Scientist: The target is a putative ABC transporter from bacteria: MAAHADRRFADLSGGERQRVLLARALAQQPDVLVLDEPTNHLDIRHQVELLALLRAQRTTTLVALHDLNAAASVCDRLHVLAGGTLVASGPPREVLTPDLLAEVFGVRAAVTRHPLTGDPLIAFDHRTPADRPPEPPPFMGN

The starting minibinder is: MRRRRRRRRIAVVVLIKDEEEEEEEDKEMKILKSEIALLLLQMALELFPHADPIRIINTDDEEYYLTYEEIQKILERARERRRRR

Structure prediction before any mutation:
């Protein structure tokens, strides 16, 4: 049995192991769960699965995330740190603005609505920066 | 309206990372060197002053259980380190 158990863990991807670790932590029923970049090094499928678990569970959670779209989809409030200083705080809709993205993150972006969820969705400008306002996504065109 | 439990999912978005955790230090020293961890602990005390214990899972798969008193001690040490400038 031990050899079979070891093989089952060895067959788990890093993302599957992360979900197991998170489930074990939740089973211990802490008052607050703190996660320091729990999606780091995961592929997109496993990131989505881990974030879905975070959405479904009821334990109060503080999570450090560098992916702004992931944070907007999972969290009720965002706190933005730059240079060790809190520079913005509030619901994702109030925090994630083109001005904040330009001033704090140094990126040009549009902020629109996710067509499936309605959450704020950041569309990053991956081309040479341009001085144009962002446009709504064509998929959800009026 | 559905049930309104205090379920708070709060993200901390960090522009600057603390990731150099190569030394073999106790958990308090590792936390003292991480701006993200310190902010998260400060926020936990401010938002949930009755929370005990607090569980931390970091990117190195390290797990800590911290009491309210341990968190206060860590934050006081962090403030002292900043004042010595």
């Amino acid at each position: 049995m031990a050899a079979h158990a070891d093989r089952r863990f060895a067959d788990l991807s890093g993302g599957e192991r992360q979900r197991v670790l998170l489930a074990r932590a939740l089973a211990q029923q802490p008052d607050v769960l703190v996660l320091d970049e729990p999606t780091n090094h995961l592929d997109i499928r496993h990131q989505v699965e881990l974030l879905a678990l975070l959405r479904a569970q009821r334990t109060t959670t503080l999570v450090a995330l560098h992916d702004l779209n992931a944070a907007a989809s999972v969290c009720d409030r965002l706190h933005v740190l730059a240079g060790g200083t809190l520079v913005a705080s509030g619901p994702p809709r109030e925090v994630l603005t083109p001005d904040l993205l330009a001033e704090v993150f140094g990126v040009r972006a549009a902020v629109t609505r996710h067509p499936l969820t309605g959450d704020p969705l950041i569309a990053f400008d991956h081309r040479t920066p341009a001085d144009r306002p962002p446009e709504p996504p064509p998929f959800m065109g009026n | 309206m559905r049930r309104r439990r205090r379920r708070r999912r709060i993200a901390v978005v960090v522009l600057i990372k603390d990731e150099e955790e190569e030394e073999e230090e106790d958990k308090e020293m590792k936390i003292l060197k991480s701006e993200i961890a310190l902010l998260l602990l400060q926020m936990a005390l401010e938002l949930f002053p009755h929370a005990d214990p607090i569980r931390i899972i970091n990117t190195d798969d390290e797990e800590y259980y911290l009491t309210y008193e341990e968190i206060q001690k860590i934050l006081e040490r962090a403030r002292e380190r900043r004042r010595r400038r």

All structures and binding effects here are predicted rather than measured. What does L40F, in the binder's second helix, do?

Colleague: The starting design has no reliable placement on the target, so Leu40 has no known partners. The mutation is predicted to impair binding. The variant cannot be placed either, leaving the loss unexplained, and leucine stays.

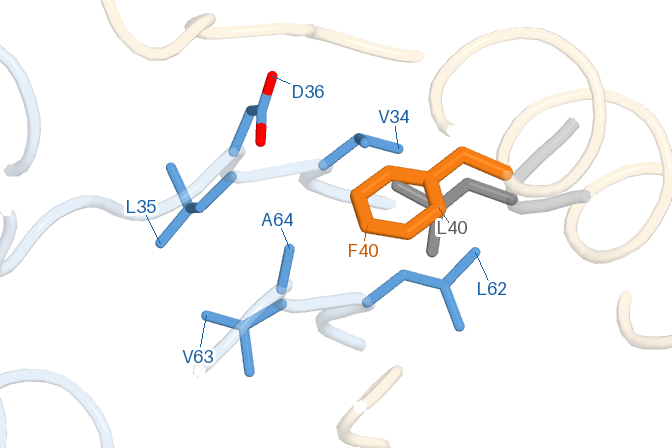
Binder L40F is shown near target Val34, Leu62 and Ala64, with the old side chain gray, the new one orange and target residues blue. These views use one predicted model apiece and draw its polar contacts as dashes; the text counts only contacts that most of the models share.

Scientist: What about V12M, in the first strand?

Colleague: Val12 likewise has no assignable contacts. Predicted affinity is essentially unchanged, and the binding mode remains uncertain. The starting design is still the parent.

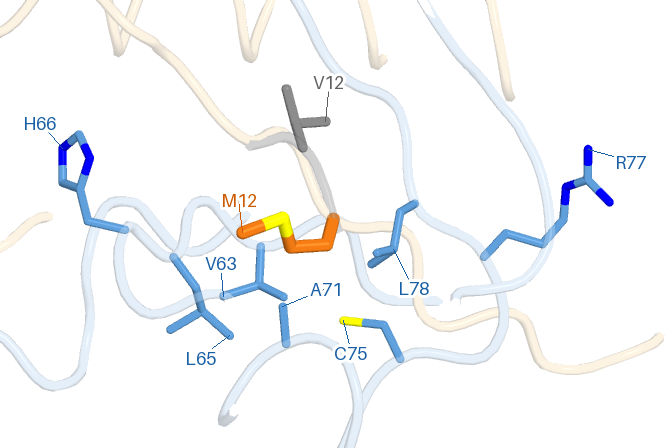
Binder V12M is shown with target Val63, Leu65 and Leu78.

Scientist: And R4Y, in the opening loop, together with P53R, in the second strand?

Colleague: Neither old residue has a defined partner. This variant is predicted to improve binding greatly and becomes the parent. A clear complex emerges: binder Arg53 pairs its backbone with target Asp31 and Val32, rests against Pro30 and Asp31, and hydrogen-bonds to the backbone of Gln28 and Gln29. Binder Tyr4 makes no lasting contact. Proline lacks a backbone NH, so replacing it plausibly allows strand pairing, although the two mutations are not tested separately.

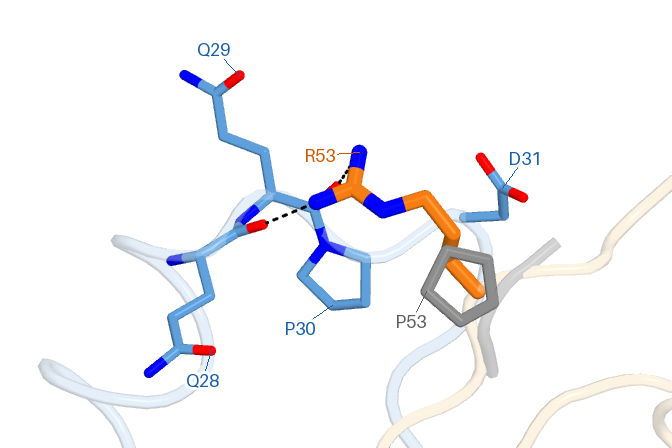
Binder P53R is shown with target Gln28, Gln29, Pro30 and Asp31.

Scientist: How does this parent respond to M43S with I57N?

Colleague: Met43, in the binder's second helix, lies against target His79 and Leu81. Ile57, in its second strand, touches target Leu21 and Leu35 and pairs with the backbone of Val34 and Asp36. Predicted affinity is far lower, so both mutations are dropped. The variant has no dependable binding mode. Making two hydrophobic contacts polar probably removes important anchoring, though either mutation could dominate.

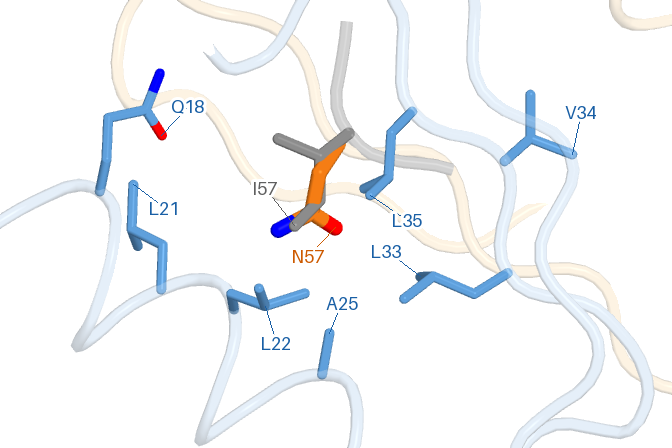
Binder I57N is shown with target Leu21, Ala25, Val34 and Leu35.

Scientist: What happens with R7Y in the opening loop?

Colleague: Arg7 only grazes target Asp76. The calculation shows no real preference, and arginine stays. Tyrosine merely brushes target Thr60, suggesting that neither side chain contributes much here.

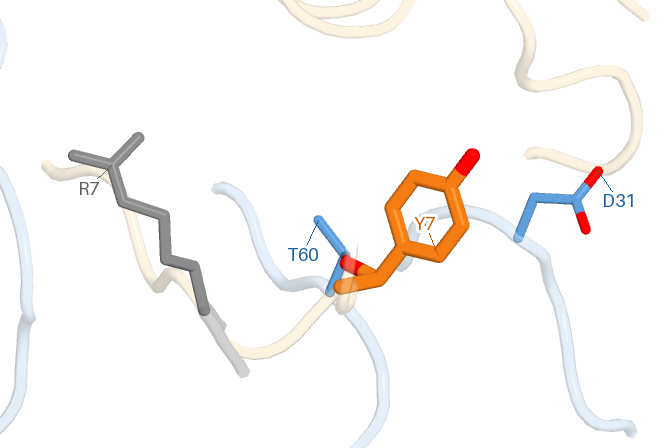
Binder R7Y is shown near target Asp31 and Thr60, with the old binder laid onto the new pose.

Scientist: And T59R, in the loop after the second strand?

Colleague: Thr59 sits against target Asp36. The mutation is predicted to boost binding and is carried forward. Arg59 keeps that contact and adds salt bridges to target Asp36 and Glu37. Matching this acidic patch with a positive charge likely outweighs the loss of a hydrogen bond between binder Arg55 and target Gln28.

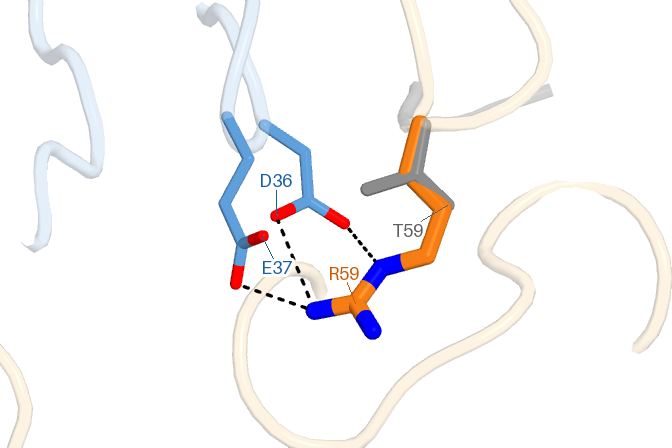
Binder T59R is shown with target Asp36 and Glu37.

Scientist: What about combining F48N, R53K and R55E?

Colleague: Binder Phe48, in a loop, covers target Val32, Thr60 and Leu62. In the second strand, Arg53 forms a salt bridge with target Asp31 and a hydrogen bond to the Gln29 backbone, while Arg55 lies along target Ala25, Gln28, Pro30 and Leu33. The combination is disfavored by the calculation, so the parent stands. Strand pairing survives, but Asn48 hardly reaches the target, Lys53 loses both those side-chain interactions, and Glu55 leaves target Gln28. Losing the aromatic packing is a plausible cause, though the three effects cannot be separated.

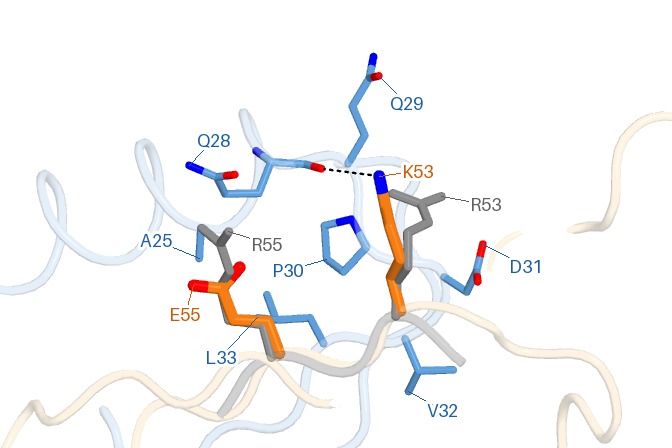
Binder R55E and R53K are shown with target Ala25 and Gln28 through Leu33.

Scientist: How do A37M, I54V and R55A fare together?

Colleague: Ala37, in the second helix, scarcely meets target Asp36. Binder Ile54 touches target Val32, and Arg55 has the contacts just described. Predicted affinity is higher, and all three mutations enter the parent. Met37 reaches target Val34 and Asp36, and Val54 touches target Val32 and Val34. Ala55 retains its backbone pairing and its contact with target Pro30. Binder Ile57, Glu63 and Tyr65 also gain contacts on the target helix at Arg24 and Ala25. A longer helix side chain and smaller strand side chains may jointly allow a closer fit.

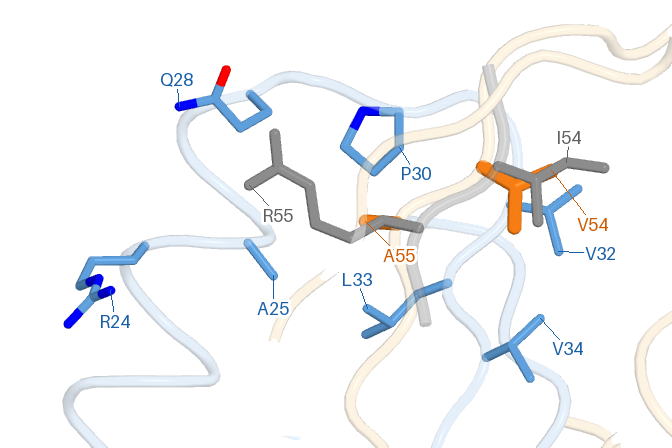
Binder R55A and I54V are shown with target Ala25, Pro30, Val32 and Val34.

Scientist: What does V14G do, just past the first strand?

Colleague: Val14 rests on target Leu81. The mutation is favored by the calculation and is kept. Gly14 only skims target Leu81 and Phe105, and binder Leu15 loses contacts, including a backbone bond to Leu81, while binder Arg8 gains contact with target Arg58. These changes do not readily explain the gain. Glycine's flexibility might relieve strain in the loop.

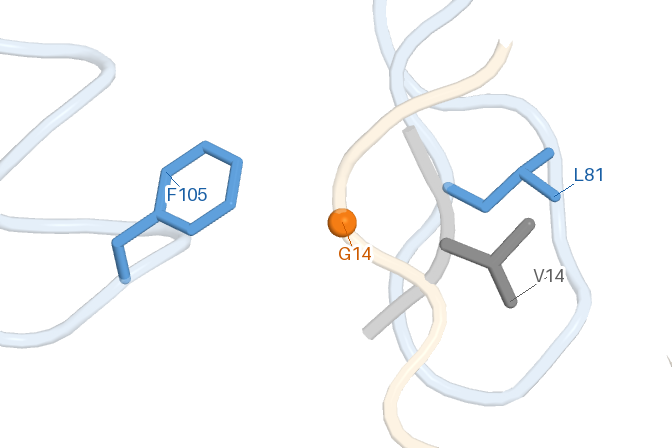
Binder V14G is shown with target Leu81 and Phe105.

Scientist: And L39Q with Y65F?

Colleague: Leu39, in the second helix, touches target Leu81, and Tyr65, in the third strand, touches target Gln28. Predicted binding is about the same, so neither mutation is adopted. Both contacts persist, with Gln39 adding a hydrogen bond to the target's Gly84 backbone and Phe65 reaching target Ala25. Extra contacts need not bring a net benefit.

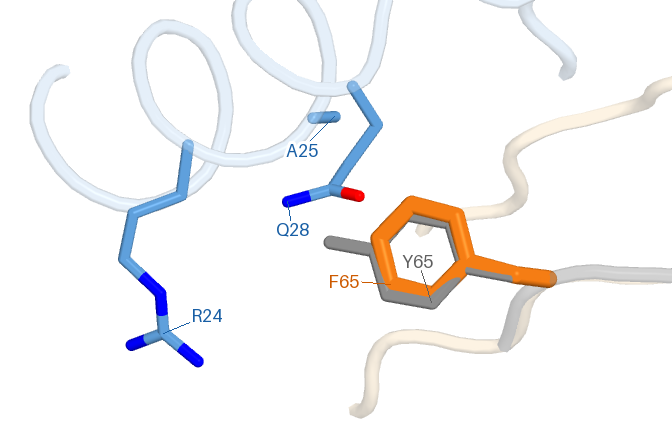
Binder Y65F is shown with target Arg24, Ala25 and Gln28.

Scientist: What about E63L, also in the third strand?

Colleague: Glu63 lies against target Leu21 and Arg24 and forms a salt bridge with the arginine. The mutation is predicted to diminish binding, and glutamate stays. Leu63 touches target Arg24 and Ala25 but cannot pair with the charge, and binder Ile57 loses contact with Ala25. The missing salt bridge is the likeliest reason.

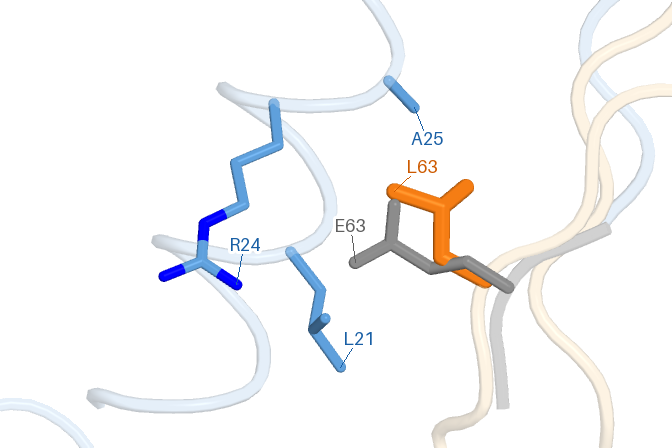
Binder E63L is shown with target Leu21, Arg24 and Ala25.

Scientist: How does L15S with M43F compare?

Colleague: Loop residue Leu15 has only glancing contact with target His66 and Leu81, while binder Met43 now rests on target Leu62 and His79. The calculation puts this variant about level with the parent, which is retained. Ser15 hydrogen-bonds to the target backbone at Leu81, Gly83 and Gly84, and Phe43 keeps target His79 but loses Leu62. A gain and a loss may cancel, or both may matter little.

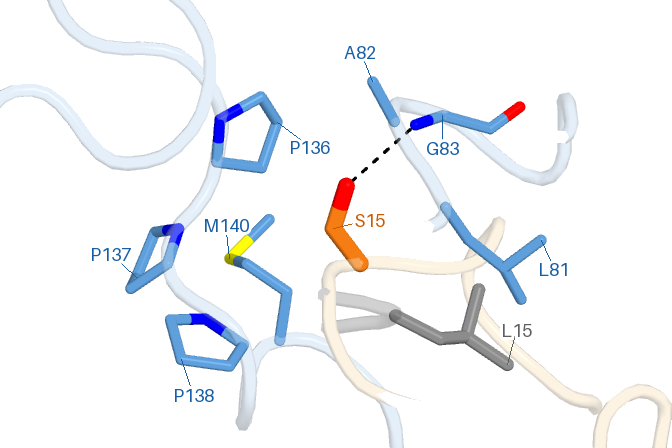
Binder L15S is shown with target Leu81, Ala82, Gly83 and Pro136 through Pro138.

Scientist: What happens with M37K in the second helix?

Colleague: In this parent, Met37 contacts target Val34. Predicted affinity is lower with lysine, so methionine remains. Lys37 forms a salt bridge with target Asp36 but gives up Val34. Binder Arg59 also loses its packing against Asp36, and binder Asp18 comes close to that like charge. The new salt bridge apparently fails to repay these costs, perhaps because Arg59 already supplies a partner for Asp36.

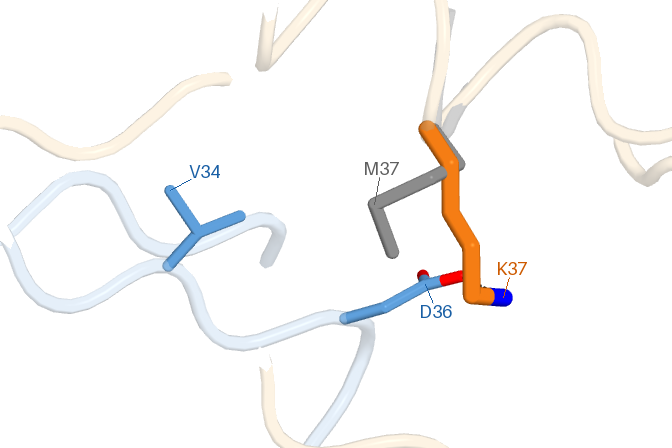
Binder M37K is shown with target Val34 and Asp36.

Scientist: And I16L, in the loop after the first strand?

Colleague: Ile16 has no persistent contact with the target. The mutation is predicted to impair binding and is discarded. Leu16 has no persistent contact either. Elsewhere, binder Arg8 leaves target Arg58 and binder Leu40 meets target Leu62, but the contacts offer no clear explanation.

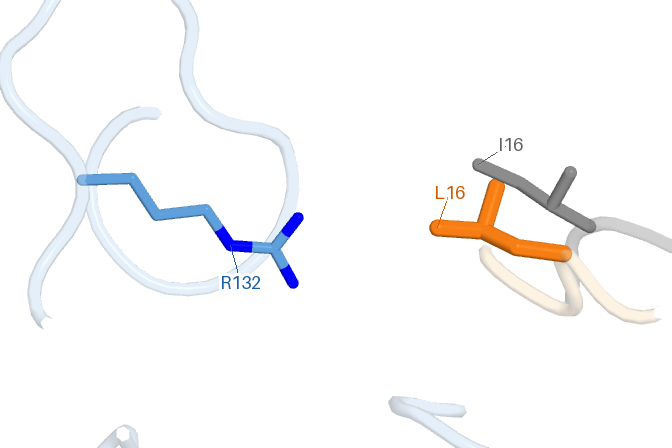
Binder I16L is shown with target Arg132.

Scientist: What does R53A do on its own?

Colleague: Arg53 hydrogen-bonds to the backbone of target Gln28 and Gln29, while its own backbone pairs with Asp31 and Val32. Predicted affinity barely moves, and the parent keeps arginine. Ala53 loses the side-chain bonds but preserves the pairing. This supports the idea that the position mainly needs a backbone able to pair, which the original proline could not fully provide.

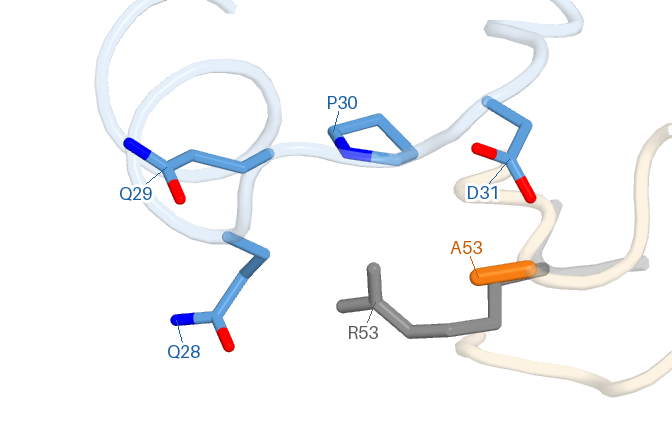
Binder R53A is shown with target Gln28 through Asp31.

Scientist: And L40E, in the second helix?

Colleague: Leu40 sits against target Val34. Glutamate is disfavored by the calculation, so leucine stays. Glu40 touches target Val34 and Ala64 and hydrogen-bonds to the backbone of Val63 and Ala64, but lies near the negative Asp36. Charge repulsion and the burial of a carboxylate on a hydrophobic surface probably outweigh those bonds.

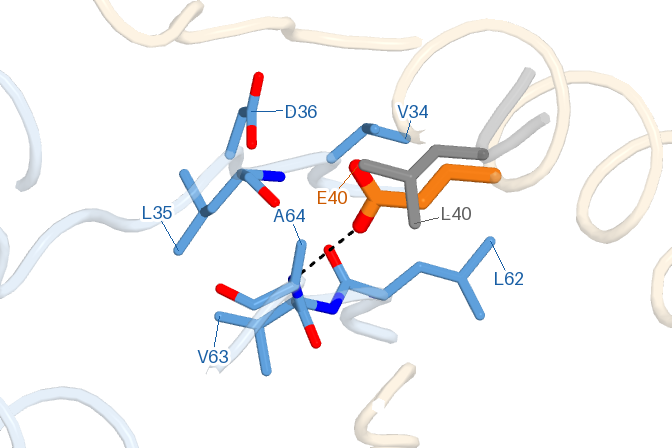
Binder L40E is shown with target Val34, Asp36, Val63 and Ala64.

Scientist: Which design comes out best overall?

Colleague: The one carrying R4Y, V14G, A37M, P53R, I54V, R55A and T59R. It has a confidently modelled interface and is predicted to bind far better than the start. Its sequence is: MRRYRRRRRIAVVGLIKDEEEEEEEDKEMKILKSEIMLLLLQMALELFPHADRVAIINRDDEEYYLTYEEIQKILERARERRRRR

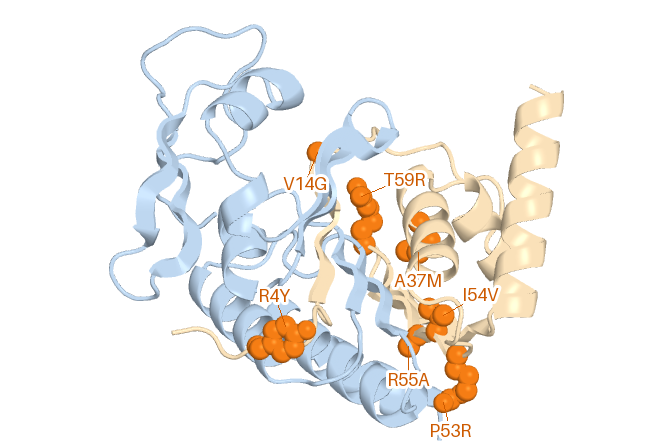
The whole final complex is shown with the target pale blue, the binder pale orange and side chains that differ from the start as orange spheres.

Scientist: So what does this target want from a binder?

Colleague: The predictions favor an interface built on backbone pairing. Binder residues 8 to 13 run between target Thr61 to Leu65 and Asp76 to Leu81, while binder residues 53 to 59 pair along target Asp31 to Asp36. Position 53 accepts arginine or alanine, and proline is probably best avoided there.

Hydrophobic side chains cover that framework: binder Met37 and Leu40 on target Val34, Met43 on target Leu62 and His79, Phe48 on target Val32 and Leu62, and Ile57 on target Leu21 and Leu35. Compact residues suit binder positions 54 and 55, although the evidence there, as for 43, 48 and 57, comes from combined mutations. Glycine is preferred to valine at 14, and isoleucine to leucine at 16, for unclear reasons.

The calculation also favors a positive side chain at 59 for target Asp36 and a negative one at 63 for target Arg24. It disfavors phenylalanine at 40, and it disfavors trading hydrophobic packing for polar or charged groups, even when lysine at 37 offers a salt bridge or glutamate at 40 offers hydrogen bonds.